Interviewer: The target is phosphoglycolate phosphatase from Gammaproteobacteria: MLLIFDWDGTLSDSTGLITRAMQQSAEDLGWPIPEAAAVQNIIGLGLPEALHLLFPDQDDKGHGLLRDRYRSNYLRADQAQPSELFPGVMETLTRLRDDGHQMAVATGKSRVGLDRVLKVMGLDGFFHGTRCADETASKPHPLMLHQLLEAFRAEPSSAVMVGDTEYDMEMGRRAGMDRIAVSYGAHTIDRLHPYEPALCLDQFDGLLRWDRL

The starting binder is a nanobody: EVQLVESGGGVVQPGRSLRLSCAASGFSFRLYRMHWVRQAPGKGLEWIGNINFIGTTFYNPSLKSLVTISRDDSTNTLYLQMNSLRAEDTAIYYCARAKDLGYGPYGRVDLLAYWGKGTLVTVSS

Modelled complex:
Amino acid sequence: MLLIFDWDGTLSDSTGLITRAMQQSAEDLGWPIPEAAAVQNIIGLGLPEALHLLFPDQDDKGHGLLRDRYRSNYLRADQAQPSELFPGVMETLTRLRDDGHQMAVATGKSRVGLDRVLKVMGLDGFFHGTRCADETASKPHPLMLHQLLEAFRAEPSSAVMVGDTEYDMEMGRRAGMDRIAVSYGAHTIDRLHPYEPALCLDQFDGLLRWDRL
Amino acid sequence: EVQLVESGGGVVQPGRSLRLSCAASGFSFRLYRMHWVRQAPGKGLEWIGNINFIGTTFYNPSLKSLVTISRDDSTNTLYLQMNSLRAEDTAIYYCARAKDLGYGPYGRVDLLAYWGKGTLVTVSS
């Protein structure tokens, strides 16, 4: 089976770092600081799309200033205290690989951002394919899933999208792909239930007990 | 302050269509899930559906073939399109928002915190 994962809030325990870096960046520019819930709400989107939602009164120049500040603040915080994978993630992914499943990442991160965190975690080359928001259309557009399906020569019925946000659920739905929701990420599980995921996980290792593997 | 103002109600004949609007102000409309609810004379509140900020819609199963919810974030306006109206669709129609972002995906009208004054739709020959 092809298993496609989101990164932040699904595999990586990084939504708190993203939230603080975004808030610090607004503060650095002297802008109103968005509430933590507002920042959590947009985690999973590409950065241009997220900034448009959080700061709709700013123009492209203002969004550019915030983007640059955010990247700097994110890097500083992550270097000081690197994000970790959620409990059980590495062990579960290793079991899935050993069982012959193909694994990919579909993320709102930039290519540079994903490659950096994978290298830091010793996971460069671990996933069989990856797609990033700056290479394709942002979630919930299904394009990154279509590209992965094509690259793996897989049908939607032989793949699953695993994610933590309404963006992941809607992207999977639009691609005609089953969804698995995790309850511990950026969006609460009650937001995800209406998308009728095939499985809802309170802990990532529960994926190993899914009857369709 | 959060304000929601419905419009577009009135008297319509059975079988006709009607589009209601809800003008929103005082909050970042584009970030919030928005709801439509109705109350028929002498009846309780009936949740119609909602639309989240990425445009995904969820409907009361009994109404989903009759209604369409949409939004225009450039004008901060929520819409309800109703088709093939029947006498039982006579009601006051409200737009509403929960306190928290994204909250309230299915029929939990008791969790909606901000309401408009409503617009009356009367379906009558």

Where do they meet?

Designer: At a mostly helical site. One part includes target residues A37, A38, N41, L53 and P56. The other mixes charged E166, E170, D190 and R191 with the rings of Y167, P194 and Y195. Numbering runs sequentially along each chain, without an antibody scheme. All structures and binding outcomes here are computed, not measured.

Interviewer: What does G102W do in the binder's CDR3?

Designer: Predicted affinity decreases. The glycine only grazes the target's R191, and with tryptophan no reliable bound arrangement emerges. The large ring may be hard to accommodate, but there are no trustworthy contacts to confirm that. The starting design remains the incumbent, our best so far.

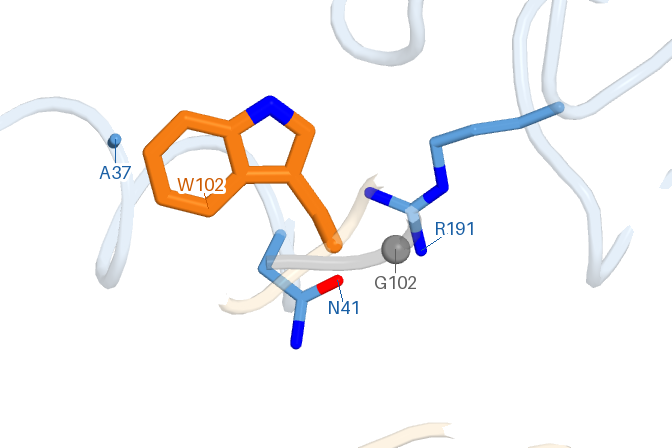
G102W is shown with the old residue in gray, the new one in orange, and target residues A37, N41 and R191 in blue. Throughout, dashed lines are the polar contacts of just the one model drawn; some don't hold up in repeat predictions, and the text doesn't count them.

Interviewer: And T56I, in CDR2?

Designer: Predicted affinity increases, and this candidate becomes the incumbent. Threonine hydrogen-bonds to target E170 and rests against both E170 and Y195. Isoleucine gives up the bond but keeps the packing, so nonpolar contact seems more useful here. Elsewhere, binder L31 gains a backbone hydrogen bond to target N41, binder L101 reaches target A37, and binder I54 loses touch with E170.

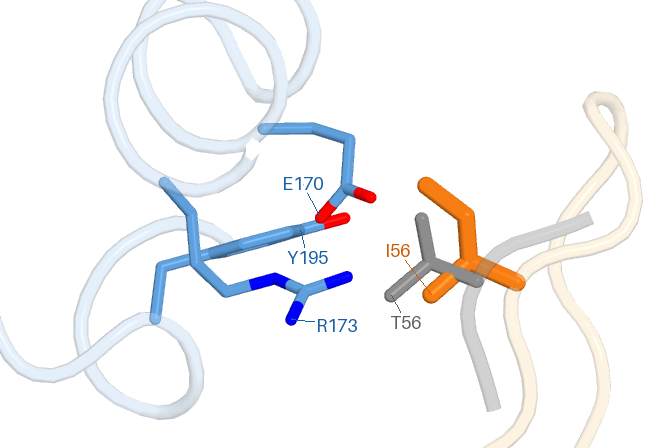
T56I appears beside target E170, R173 and Y195.

Interviewer: How does L101S fare in CDR3?

Designer: It lowers predicted affinity. Leucine lies against target A37, A38 and N41, whereas serine only brushes the alanines. A short polar side chain probably cannot cover their methyl groups as leucine does, so leucine stays.

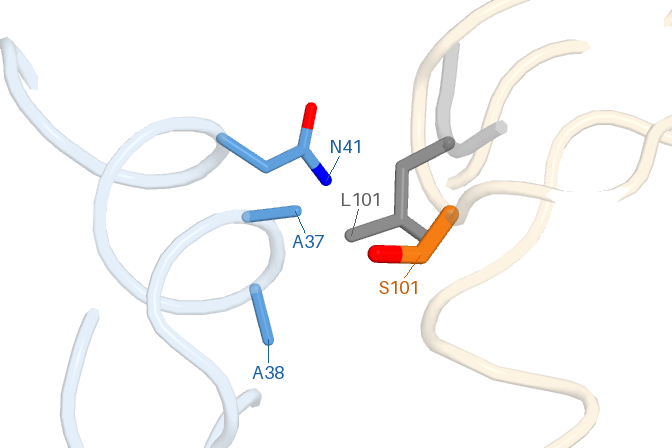
L101S is drawn with target A37, A38 and N41.

Interviewer: What about G102E?

Designer: Predicted affinity is about the same, so glycine is retained. In the incumbent, its backbone hydrogen-bonds to target R191. Glutamate instead leans against that arginine, with no salt bridge despite the opposite charges, and binder L31 loses its bond to target N41. The new packing may offset the losses.

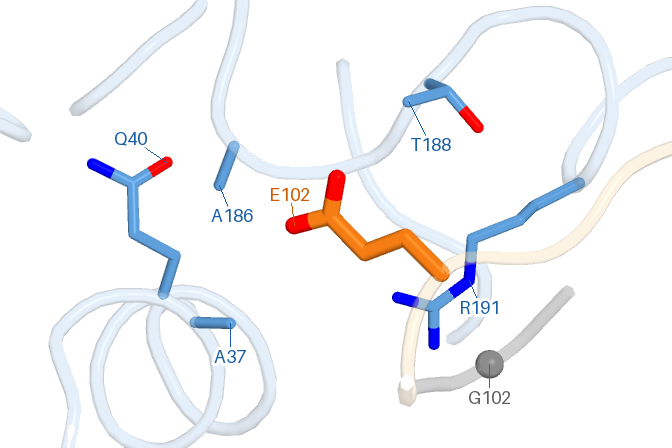
G102E is shown among target A37, Q40, T188 and R191.

Interviewer: Back in CDR2, what follows from I56M?

Designer: A decrease in predicted affinity. Isoleucine sits against target E170 and Y195, but the methionine candidate cannot be placed with confidence. Both side chains are nonpolar, which suggests that isoleucine's branched, less flexible shape matters too. It stays.

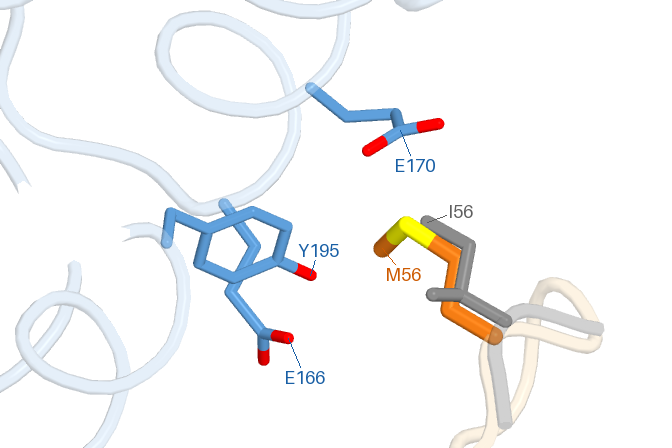
I56M appears with target E166, E170 and Y195.

Interviewer: And N52R, in the same loop?

Designer: Predicted affinity decreases sharply, and asparagine is kept. Its compact amide hydrogen-bonds to target E166. Arginine could in principle pair with that acid, yet it yields no dependable pose. Its length, or repulsion from target R191, might be responsible.

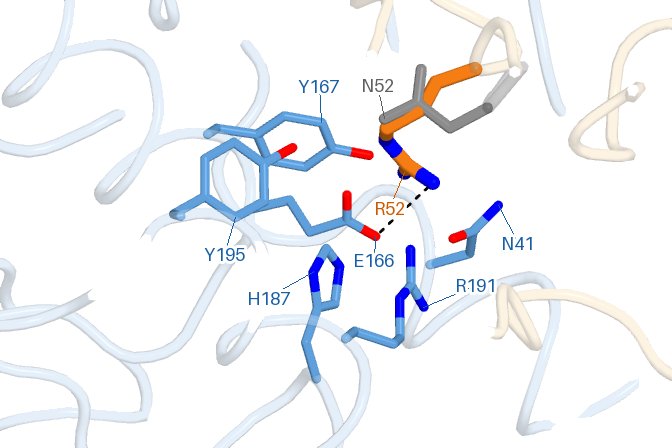
N52R is drawn among target E166, Y167, R191 and Y195.

Interviewer: What happens with F58L, also in CDR2?

Designer: This candidate has lower predicted affinity, so phenylalanine remains. Its ring lies against target P194 and Y195, while the leucine version has no well-defined placement. Proline and tyrosine rings are good partners for a flat aromatic face, which leucine presumably cannot replace.

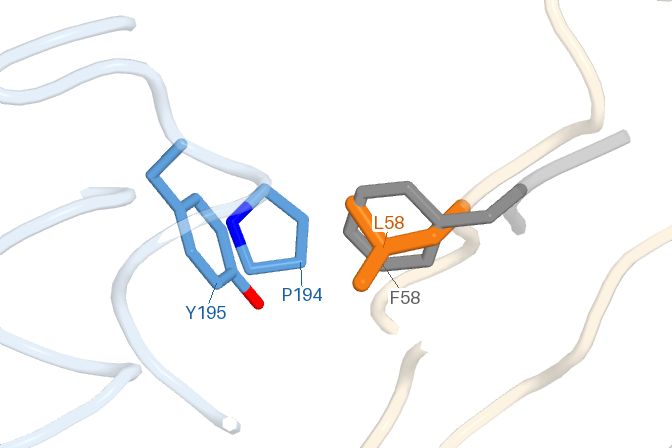
F58L is shown beside target P194 and Y195.

Interviewer: How about Y106P, in CDR3?

Designer: The substitution increases predicted affinity and is carried forward. Both residues touch target P194, and binder L31 loses its backbone bond to target N41, so the contacts do not explain the gain. Proline restricts the backbone and may favor a useful loop shape.

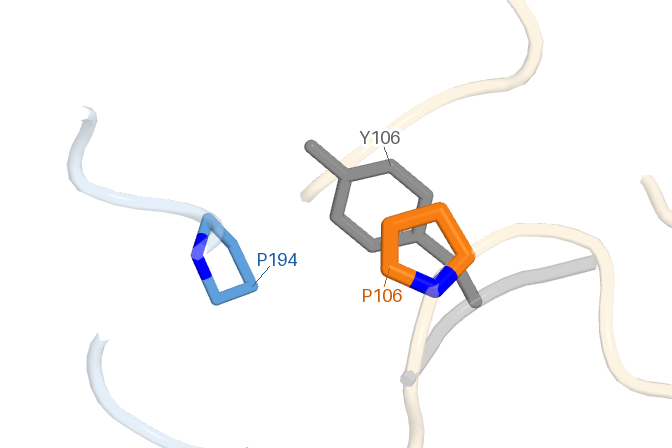
Y106P appears next to target P194.

Interviewer: What does F53I do in CDR2?

Designer: Predicted affinity increases greatly, giving a new incumbent. Phenylalanine presses against target N41, L53 and Y167, whereas isoleucine only skims those residues and I42. Meanwhile, binder L31 regains its backbone bond to N41. One reading is that removing the ring lets the neighboring parts of the binder settle better.

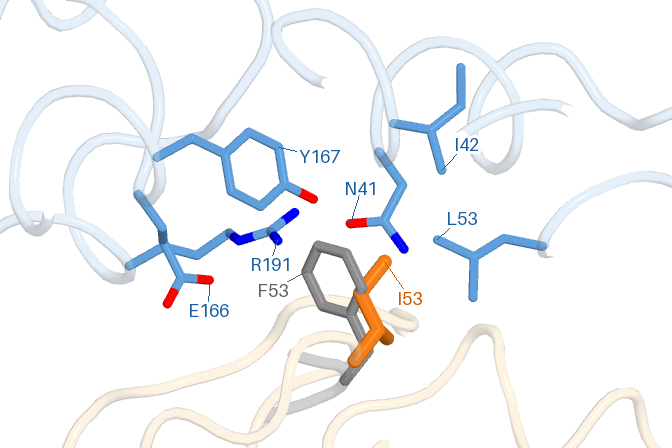
F53I is drawn with target N41, I42, L53 and Y167.

Interviewer: And L101D, in CDR3?

Designer: Predicted affinity goes down, so leucine stays. Aspartate touches and hydrogen-bonds to target N41 and forms a salt bridge with target R191. However, leucine's packing against target A37 and A38 disappears, as does binder G102's backbone bond to R191. Together with the serine result, this suggests that covering the alanines is worth more than adding polar contacts.

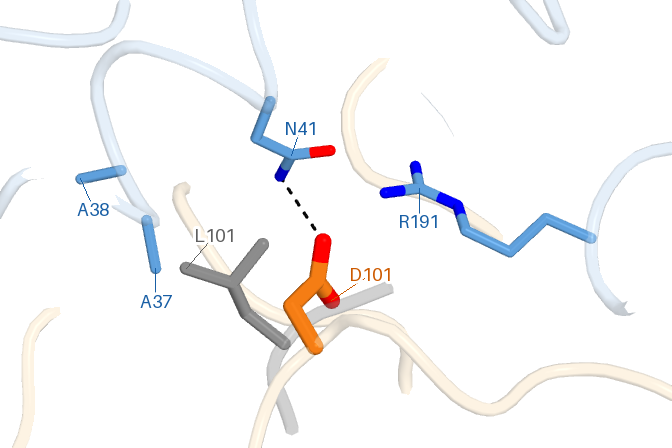
L101D is shown with target A37, A38, N41 and R191.

Interviewer: Over in CDR1, what comes of R30I?

Designer: Essentially no change in predicted affinity, and the incumbent keeps arginine. Either side chain rests against target L53 and P56. That nonpolar patch apparently accepts arginine's hydrocarbon stem or isoleucine, with little regard for charge.

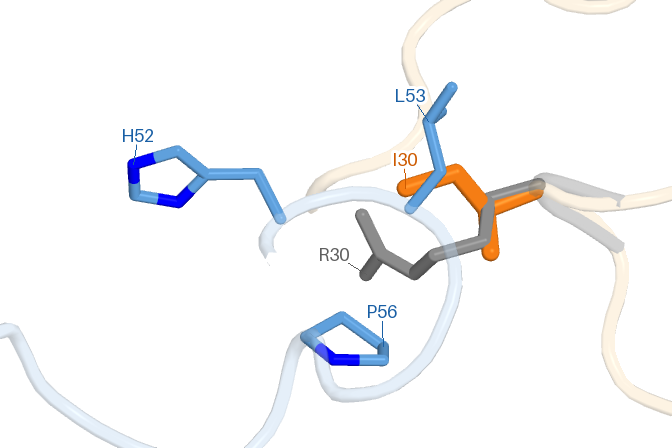
R30I appears beside target H52, L53 and P56.

Interviewer: How does I53Y compare, in CDR2?

Designer: It brings a large decrease in predicted affinity. Where isoleucine makes only light contact, tyrosine packs against target N41 and Y167 and hydrogen-bonds to both, as well as to N41's backbone and target R191. Binder L31 loses its bond to N41, and binder Y103 replaces P105 against target D190. As with phenylalanine, a ring here may disturb the surrounding fit, and new hydrogen bonds must also repay the cost of displacing water. Isoleucine remains.

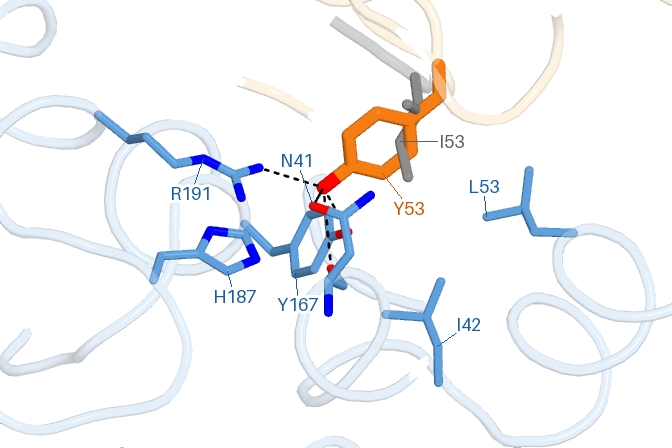
I53Y is drawn among target N41, L53, Y167 and R191.

Interviewer: What about P105F, in CDR3?

Designer: Predicted affinity holds roughly steady, and proline is kept. It sits against target D190, which phenylalanine hardly reaches, so that contact seems to contribute little.

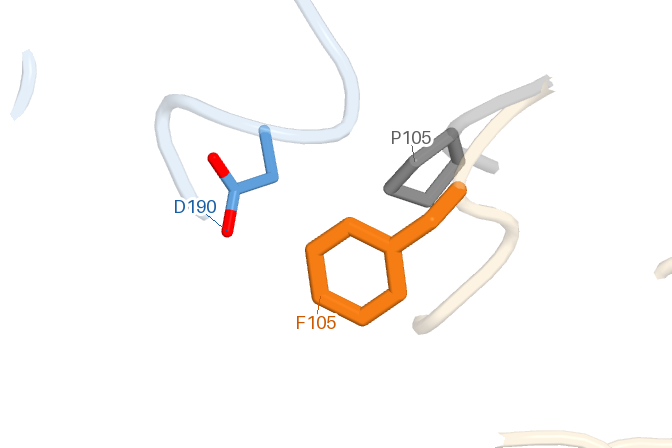
P105F is shown next to target D190.

Interviewer: What is the effect of R33A, in CDR1?

Designer: Predicted affinity decreases. Arginine forms a salt bridge with target E166, although it also lies near the positive charge of target R191. Alanine makes no lasting contact, and binder P105 comes away from target D190. The bridge appears to outweigh the repulsion, and arginine stays.

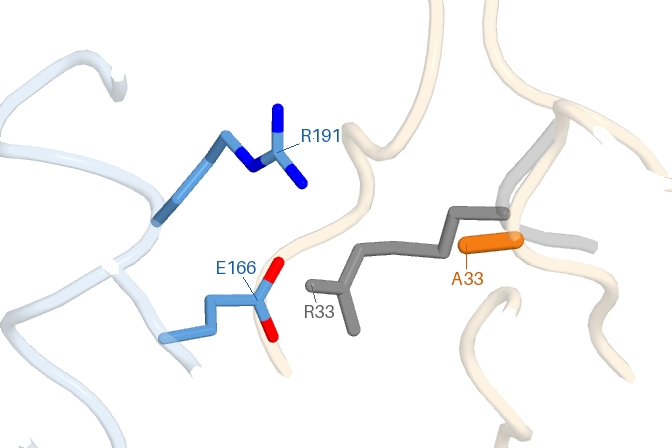
R33A appears with target E166 and R191.

Interviewer: And R33F?

Designer: That also lowers predicted affinity relative to the incumbent and is set aside. Phenylalanine lies against target E166 and R191, while binder Y103 takes over from P105 at target D190. Filling the space seems insufficient without the charge pairing.

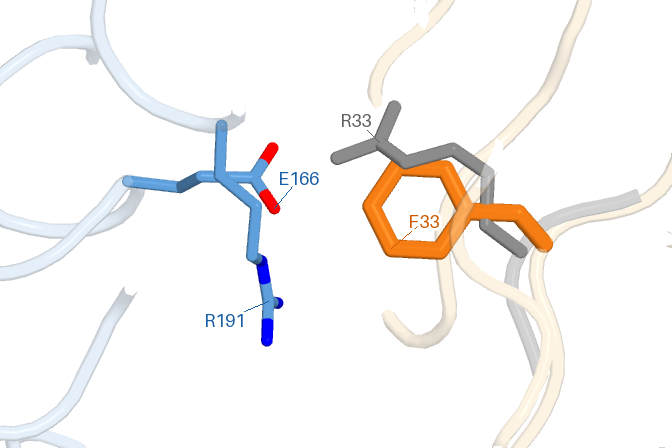
R33F is drawn beside target E166 and R191.

Interviewer: How does I54F fare, in CDR2?

Designer: Predicted affinity falls steeply, so isoleucine is retained. It nestles against target L45, P140 and Y167, whereas the phenylalanine candidate finds no convincing bound position. This largely nonpolar patch may lack room for a rigid ring.

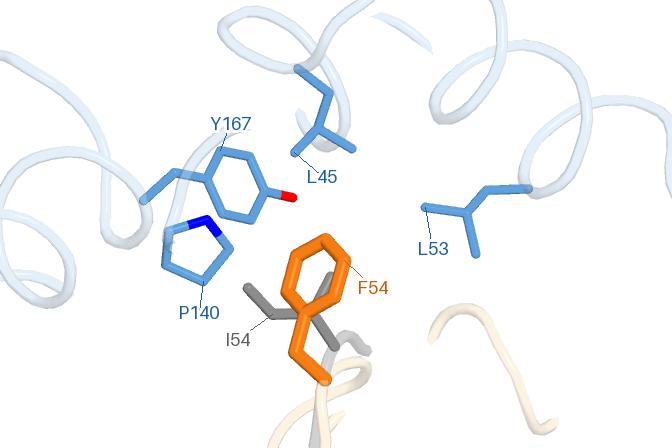
I54F is shown among target L45, L53, P140 and Y167.

Interviewer: What does R33E do, back in CDR1?

Designer: It decreases predicted affinity greatly, and arginine remains. The salt bridge gives way to a negative charge close to target E166, and binder L101 loses contact with target N41. Repulsion would explain why this costs more than either neutral replacement.

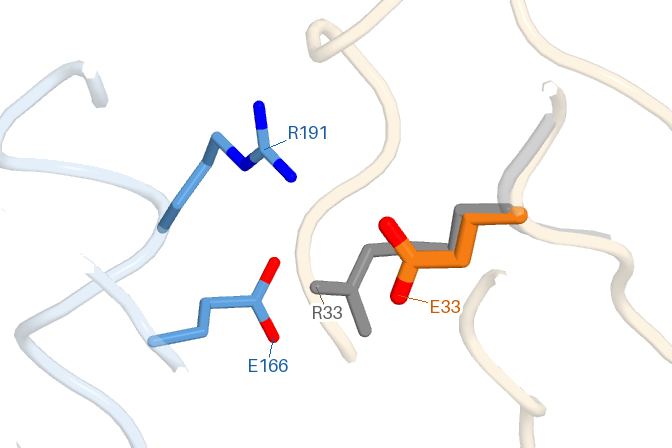
R33E appears alongside target E166 and R191.

Interviewer: Which candidate is best overall?

Designer: The one carrying T56I, Y106P and F53I. Its predicted affinity is far above the starting design's, and its interface is modelled with confidence. Its sequence is: EVQLVESGGGVVQPGRSLRLSCAASGFSFRLYRMHWVRQAPGKGLEWIGNINIIGITFYNPSLKSLVTISRDDSTNTLYLQMNSLRAEDTAIYYCARAKDLGYGPPGRVDLLAYWGKGTLVTVSS

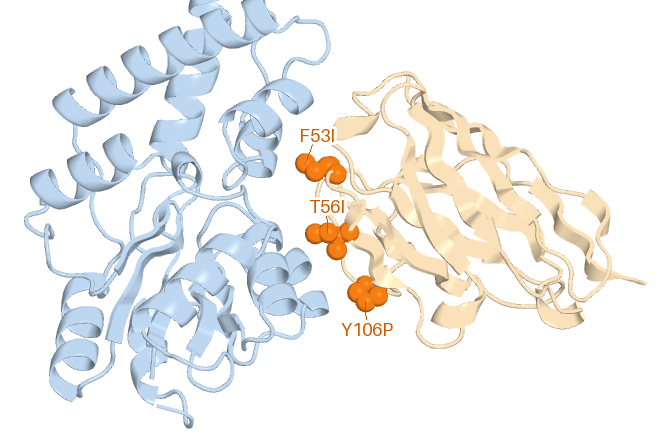
The whole final complex shows the target in pale blue, the binder in pale orange, and the side chains that differ from the start as orange spheres.

Interviewer: So what does this target want from a binder?

Designer: The predictions favor polar partners for target E166, supported by well-fitted nonpolar packing. Binder R33 supplies the positive charge and N52 the compact hydrogen-bonding group. Branched hydrophobic side chains suit binder position 54, against target L45, P140 and Y167; position 56, against target E170 and Y195; and position 101, against target A37, A38 and N41. An aromatic ring suits binder position 58, over target P194 and Y195.

Elsewhere in the binder, they favor a lightly touching isoleucine at 53 and proline at 106, while 30 and 105 tolerate the replacements tried. They disfavor aromatic rings at 53 and 54, tryptophan at 102, arginine at 52, methionine at 56, small polar residues at 101, and removing or especially reversing the charge at 33. Extra hydrogen bonds or salt bridges need not raise predicted affinity when they come at the expense of the surrounding fit.